Designing a minibinder against a Rha family phage regulatory protein

The surface covered by this binder was a largely helical face, rich in lysine and arginine, on a Rha family phage regulatory protein from Lachnospiraceae. The binder, 92 residues long, met it mainly through its second helix and its strands. All structures and effects on binding described here were computed predictions, not laboratory measurements.

Target sequence: MQNIEQTLNSMEVAEMVEKEHKRLLKDIRRYEVQLGEGKIAPSDFWTQSTYKNSQNKEMPCYRITKKGCEFIAHKLTGTKGTVFTARYINRFHEMETELSTGANQELLLYLKDKLERQEAVLADIKSQTKVQGYLQARTQNTVQSEYKKEIEMRVEASMDIEYLRAVYTFAKHYPNKSIVA

Starting binder sequence: MSEEELRREFERAARELADEYAERILEAIREEDNDRVSDLGDDHFDEVLRRLGLEDVDYLYVVVEGEADGKTLEFEFHAIDGIGWAVVKVLN

Predicted complex (target, then binder):
């Protein structure tokens, strides 16, 4: 039997840190990319989910674990960090107390939470696939830029007609997939 | 608008604003207001979206530079799945 992991919605966390939800989403996405660069999956901290706004449009949010709140707290300083830490610790204790009561409802809540978590896992897999694709594209773009700079520098610095002729000849005849009419 | 055309339009608009935001970010750095530095970077991103008439961008990676007070700042603009953010670095 899989344990039910308690989470807070990112909208509630945003209220606790006194930050606009949109700004918190930007922070979390920033952290996800940094974690990806370190080859650390963010699934222990948060998973992406969605909600519907007042216009019935699907909008992103996160389900944030206690570890996720601890991660976020380490990014805050001073009073904001202290107050947020107290708030999420108290909120998780409240949720734990609620789970330990109501024996006849525990199974129904477990099943509902399991279904919600399966839906969140699917959304998180989709999101992490996009993050990995972004990182690969960014790396490729960086390499392309470095090649372009090196080629440009060598050509601009050269006064050697034989070198320039060789570079010209190669560039003229090697297939360039980007030049397609 | 194609993905490449969007990138070029974003880069153009971001560059037009870069010196202004560089000045404001350097001021925030001197005041040691790290939250304001982060907010200004994200504000720069959001202002570009507003000028282009966009609410969000699915994918983006654009780098521009801005100059103020003899300093050069590098602005990296990123977006994944409709959530965009900025990273700002002082180069010198």

Each trial made substitutions in the best binder so far, called the parent.

Trial 1 combined p.Leu49Ala in helix 2 with p.Glu76Lys in strand 2. Neither original residue touched the target consistently. Were the binder to take on both, the predicted result would be an improvement in binding. The new residues also made no lasting contact, but the binder shifted, bringing its Asp39 into a salt bridge with target Arg23 and its Trp85 against target Lys26. Other contacts were lost, and any benefit was presumably indirect. This variant became the parent.

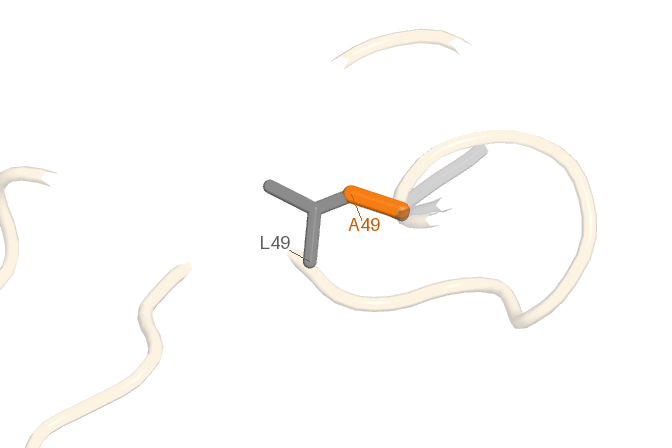
The p.Leu49Ala site, with the old side chain gray and the new one orange; target residues, blue in close-ups, are too distant to appear here. Dashes in these pictures mark polar contacts in a single prediction; the text follows the consensus of the predictions, so the two can differ.

Trial 2 made p.Ser38Asp in helix 2 and p.Trp85Phe in strand 3. The serine had grazed target Arg30, and the tryptophan had rested against Lys26, Arg29 and Arg30. For binding to the target, the pair was predicted to be beneficial. Asp38 formed a salt bridge with target Arg30, despite the nearby negative charge of target Asp27, and Phe85 covered Arg29, Arg30 and Val33. In the shifted complex, binder Asp35 paired with target Lys19 and Lys80. Better charge pairing may have helped, though neither substitution was tested alone. Both were carried forward.

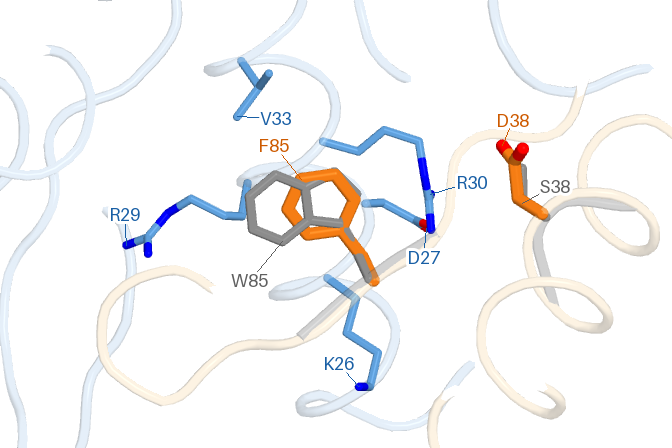
p.Ser38Asp and p.Trp85Phe beside target Lys26, Asp27, Arg29, Arg30 and Val33, with the old binder laid onto the new pose.

Trial 3 introduced p.Asp42Asn in helix 2 and p.His78Phe in strand 2. The aspartate had touched target Lys26 and paired with Arg30, close to Asp27. In this parent, the histidine had hydrogen-bonded to target Tyr134 and touched Arg138. The variant, modelled in complex with the target, was seemingly a far weaker binder. Asn42 kept only the Lys26 contact, Phe78 moved to target Val33, and binder Tyr61 left target Tyr134 and Arg138. Losing these polar interactions without good replacements probably mattered. The parent stayed.

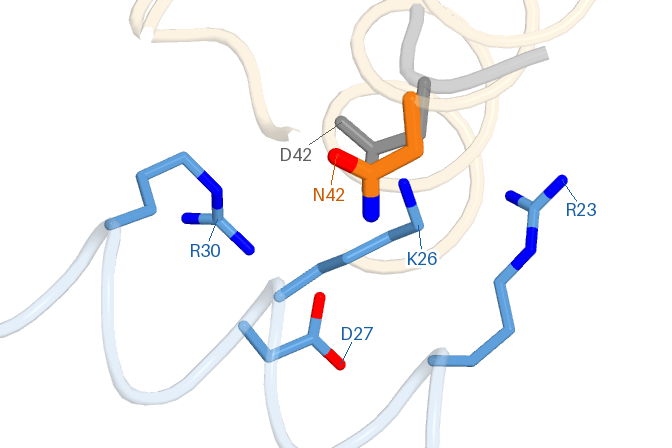
p.Asp42Asn among target Arg23, Lys26, Asp27 and Arg30.

Trial 4 paired the reversion p.Asp38Ser with p.Ile80Glu in strand 2. Asp38 had bridged to target Arg30, while Ile80 had lain against target Arg29, Lys130, Val131 and Tyr134. Were the binder to adopt these substitutions, the expected result would be a large loss of binding. Ser38 offered Arg30 a hydrogen bond, and Glu80 paired with Arg29 but lost the isoleucine's packing. The new salt bridge apparently could not repay what the two positions gave up, and neither change was kept.

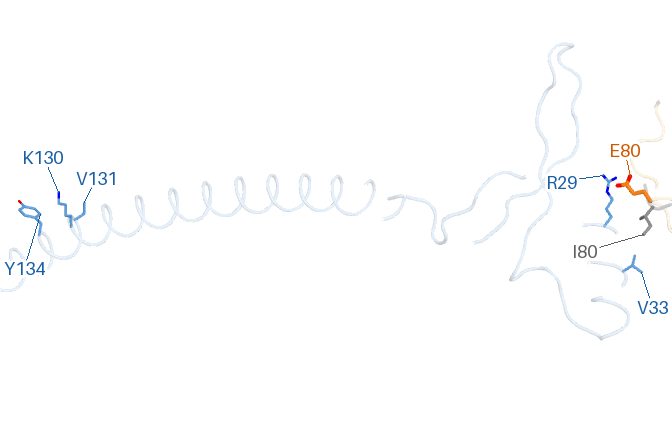
p.Ile80Glu with target Arg29, Val33, Lys130, Val131 and Tyr134.

Trial 5 tested p.Asp42Pro and p.Phe85Asp, replacing a salt-bridge partner of target Arg30 and the ring over Arg29, Arg30 and Val33. For binding, the combination was computed to be very harmful. The binder could not be placed reliably, so its contacts were unknown. Proline may have disturbed helix 2, and aspartate was probably a poor stand-in for a broad nonpolar ring. The parent was retained.

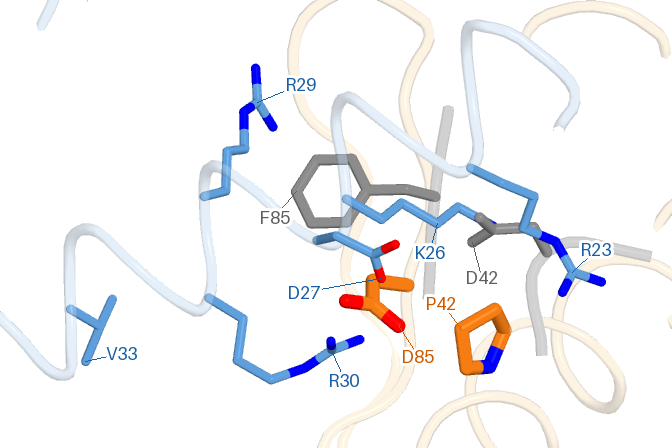
p.Asp42Pro and p.Phe85Asp near target Arg23, Lys26, Asp27, Arg29, Arg30 and Val33.

Trial 6 made p.Phe85Trp and p.Ala86Leu in strand 3. Phe85 had covered target Arg29, Arg30 and Val33, and Ala86 had made a backbone hydrogen bond to Arg30. Modelled with the target, this variant seemed a weaker binder. Trp85 added contact with target Lys26, but Leu86 only brushed Arg30, and binder Asp35 lost its salt bridges as the complex shifted. The extra bulk may have unseated the binder. Both changes were dropped.

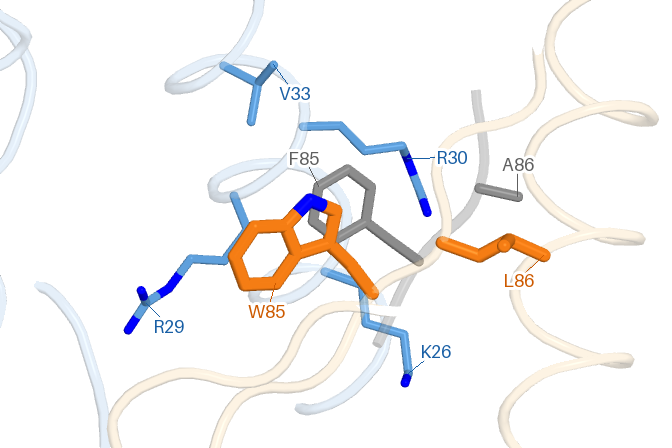
p.Phe85Trp and p.Ala86Leu with target Lys26, Arg29, Arg30 and Val33.

Trial 7 combined p.His78Phe, at the contact with target Tyr134 and Arg138, and p.Phe85Tyr, at the contact with Arg29, Arg30 and Val33. Were the binder to take on both, the predicted result would be much weaker binding. Phe78 found no stable partner, Tyr85 exchanged Val33 for Lys26, and binder Asp35 again lost its salt bridges. Phenylalanine's inability to hydrogen-bond to Tyr134 may have mattered in this parent, as may the added hydroxyl at 85. The parent stood.

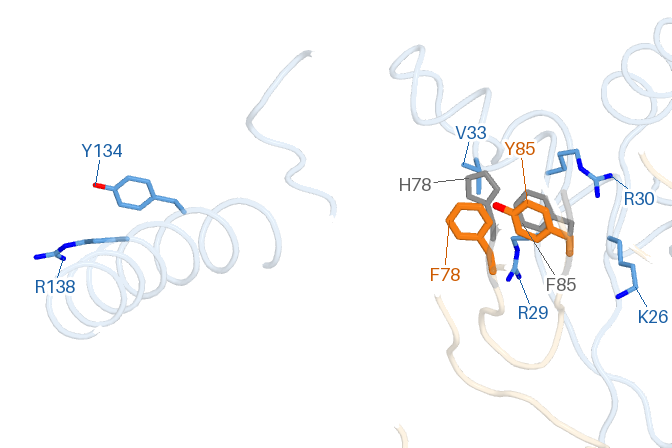
p.His78Phe and p.Phe85Tyr with target Lys26, Arg29, Arg30, Val33, Tyr134 and Arg138.

Trial 8 introduced p.Asp42Lys and p.Ala86Asp. Both old residues had engaged target Arg30, by a salt bridge and a backbone hydrogen bond respectively. For binding to the target, the pair was predicted to be severely harmful, and it was discarded. No dependable complex emerged. Lysine would likely be repelled by target Lys26 and Arg30, although the aspartate at 86 could also have contributed.

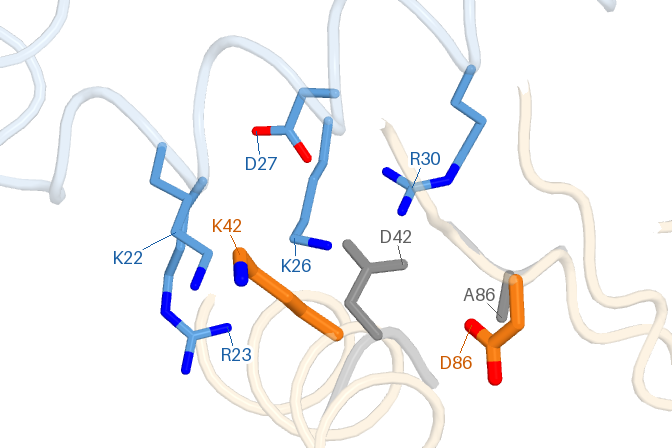
p.Asp42Lys and p.Ala86Asp laid onto the parent's pose, near target Lys22, Arg23, Lys26, Asp27 and Arg30.

Trial 9 made p.Asp39Gln in helix 2 together with p.Ala86Glu. Asp39 had paired with target Arg23, and Ala86 had made its backbone bond to Arg30. The modelled variant appeared to be a far weaker binder. Gln39 scarcely reached Arg23, while Glu86 preserved the backbone bond. Binder Tyr61 left target Tyr134 and Arg138, and binder His78 lost its hydrogen bond. Removing the charge opposite Arg23 was a plausible cost, as was enlarging residue 86. Neither change was kept.

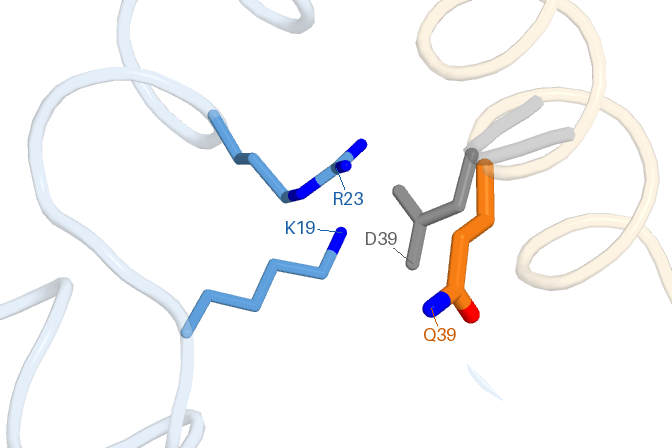
p.Asp39Gln beside target Lys19 and Arg23.

Trial 10 placed p.Asp35Val and p.Asp43Tyr in helix 2. Asp35 had formed salt bridges with target Lys19 and Lys80, and Asp43 with Arg23. Were the binder to carry both, the expected result would be a large loss of binding. Its position on the target became uncertain, probably because neutral side chains could not complement these positive charges. The parent remained.

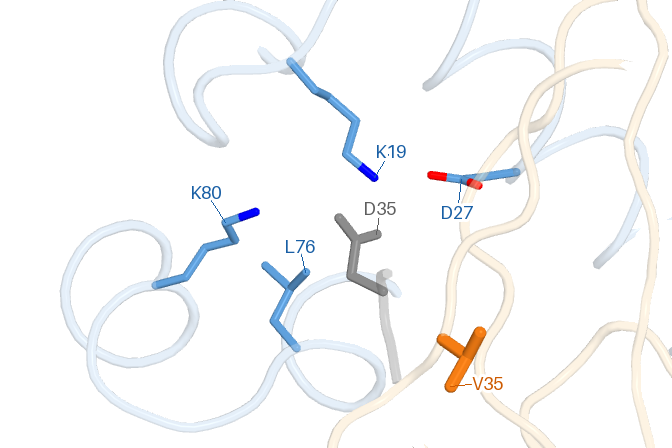
p.Asp35Val laid onto the parent's pose, with target Lys19, Asp27, Leu76 and Lys80.

Trial 11 tested p.Gly84Met and p.Ala86Leu in strand 3, where the old residues had made backbone hydrogen bonds to target Lys26 and Arg30 respectively. For binding, the pair was computed to be harmful, and it was set aside. Both bonds survived, so the local contacts did not explain the result. Elsewhere, binder Asp39 lost its packing against target Arg23 and binder Tyr61 left target Tyr134, suggesting an indirect cost of the larger side chains.

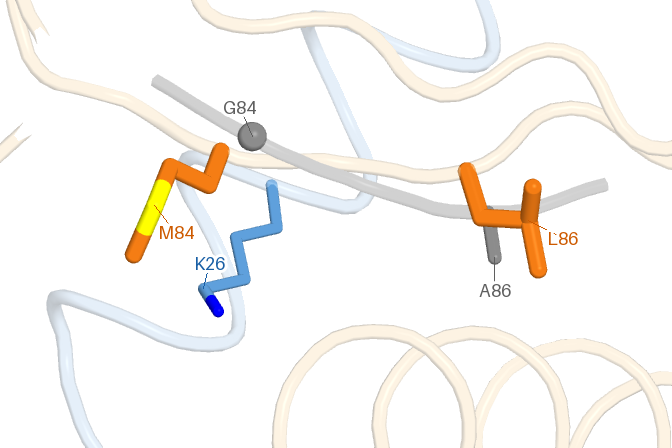
p.Gly84Met and p.Ala86Leu with target Lys26.

Trial 12 combined p.Glu32Tyr, in a loop, with p.Asp35Trp. Glu32 had only skimmed target Thr77, whereas Asp35 had paired with Lys19 and Lys80. Modelled with the target, the variant was seemingly a much weaker binder, and it was not pursued. Its placement was too uncertain to assign contacts. The resemblance to trial 10 suggested that the charge at 35 mattered, though that position was never changed alone.

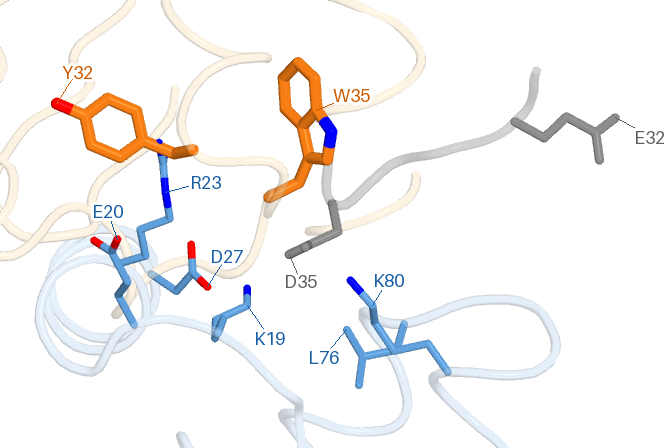
p.Glu32Tyr and p.Asp35Trp laid onto the parent's pose, near target Lys19, Glu20, Arg23, Asp27, Leu76 and Lys80.

Trial 13 made p.Gly41Ala and p.Asp42Asn in helix 2. Gly41 had lacked a regular target contact, while Asp42 had touched target Lys26 and paired with Arg30, close to Asp27. Were the binder to take on both, the predicted result would be improved binding. Ala41 settled against Arg30, and Asn42 lay against target Arg23 and Lys26 while hydrogen-bonding to Asp27 and Arg30. The binder shifted, gaining hydrogen bonds from its Asp38 to target Tyr31 and between the backbones of its Asp35 and target Lys75. An amide can both donate and accept hydrogen bonds, so it probably turned repulsion from Asp27 into attraction. The same asparagine had not made these bonds in trial 3, so its value seemed to depend on the accompanying substitution. This variant became the parent.

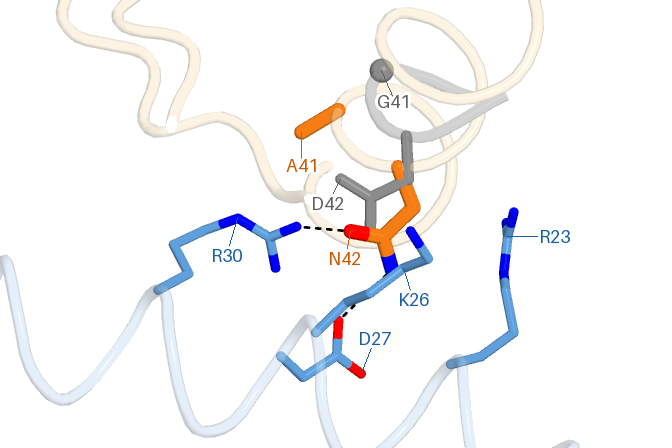
p.Gly41Ala and p.Asp42Asn among target Arg23, Lys26, Asp27 and Arg30.

Trial 14 introduced p.His78Phe and p.Ala79Val in strand 2. In the new parent, neither old residue touched the target consistently. For binding, the pair was predicted to be roughly inconsequential. Phe78 reached target Val33, Val79 found no lasting partner, and salt bridges from binder Asp39 and Asp56 were lost. Replacing His78 perhaps cost little because it no longer bonded to target Tyr134, as it had before trials 3 and 7. The parent was kept.

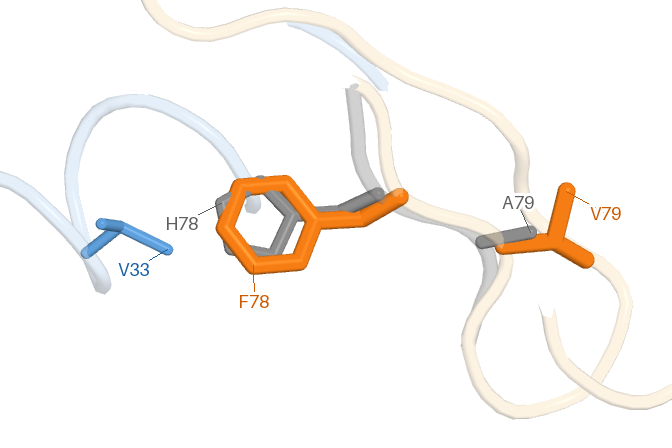
p.His78Phe and p.Ala79Val with target Val33.

Trial 15 paired p.Asn42Trp with p.Ile83Asp in strand 3. Asn42 had hydrogen-bonded to target Asp27 and Arg30, and Ile83 had nestled against target Leu25, Lys26, Arg29 and Pro60. The variant, as modelled, seemed a far weaker binder and had no trustworthy placement. Tryptophan probably crowded a polar site, while aspartate would have put a charge against nonpolar Leu25 and Pro60. Neither was carried forward.

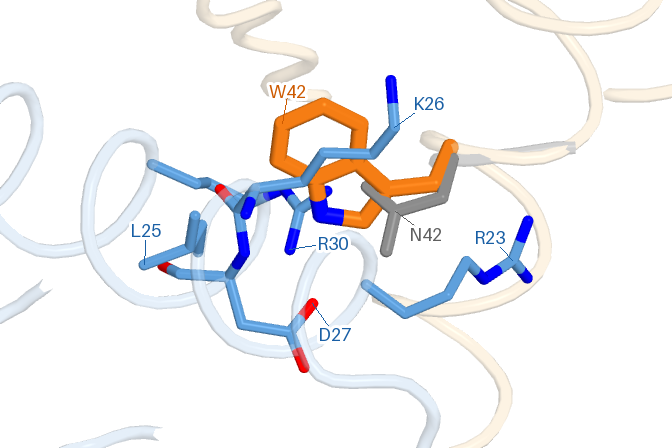
p.Asn42Trp laid onto the parent's pose, with target Arg23, Leu25, Lys26, Asp27 and Arg30.

The best design overall came from trial 13 and was predicted to bind far better than the start. It carried p.Ser38Asp, p.Gly41Ala, p.Asp42Asn, p.Leu49Ala, p.Glu76Lys and p.Trp85Phe.

Final binder sequence: MSEEELRREFERAARELADEYAERILEAIREEDNDRVDDLANDHFDEVARRLGLEDVDYLYVVVEGEADGKTLEFKFHAIDGIGFAVVKVLN

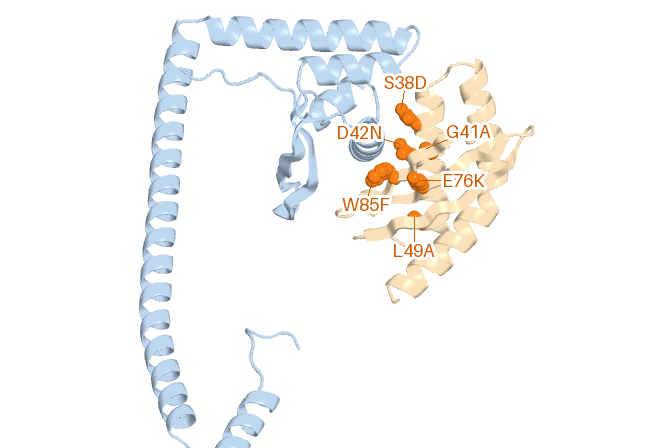
The whole final complex, with the target pale blue, the binder pale orange and the side chains that differ from the start as orange spheres.

The predictions favored a binder that gripped the target helix around Arg23, Lys26 and Arg30 with helix 2 and strand 3. On helix 2, they favored aspartates facing the target's positive charges: position 35 opposite Lys19 and Lys80, 38 opposite Arg30, 39 and 43 opposite Arg23, and 46 opposite Arg23 and Lys26. Where target Asp27 interrupted that positive surface, they preferred asparagine at 42 together with alanine at 41. On strand 3, they favored nonpolar packing from Ile83 and Phe85, alternating with small Gly84 and Ala86, which made backbone hydrogen bonds.

Because substitutions came in pairs, each single-position preference remained an inference. With that caution, the predictions argued against removing the acids at 35, 38, 39 or 43, putting proline, lysine or tryptophan at 42, enlarging residues 84 to 86, or replacing the nonpolar residues at 80, 83 and 85 with acids, even against so positive a target.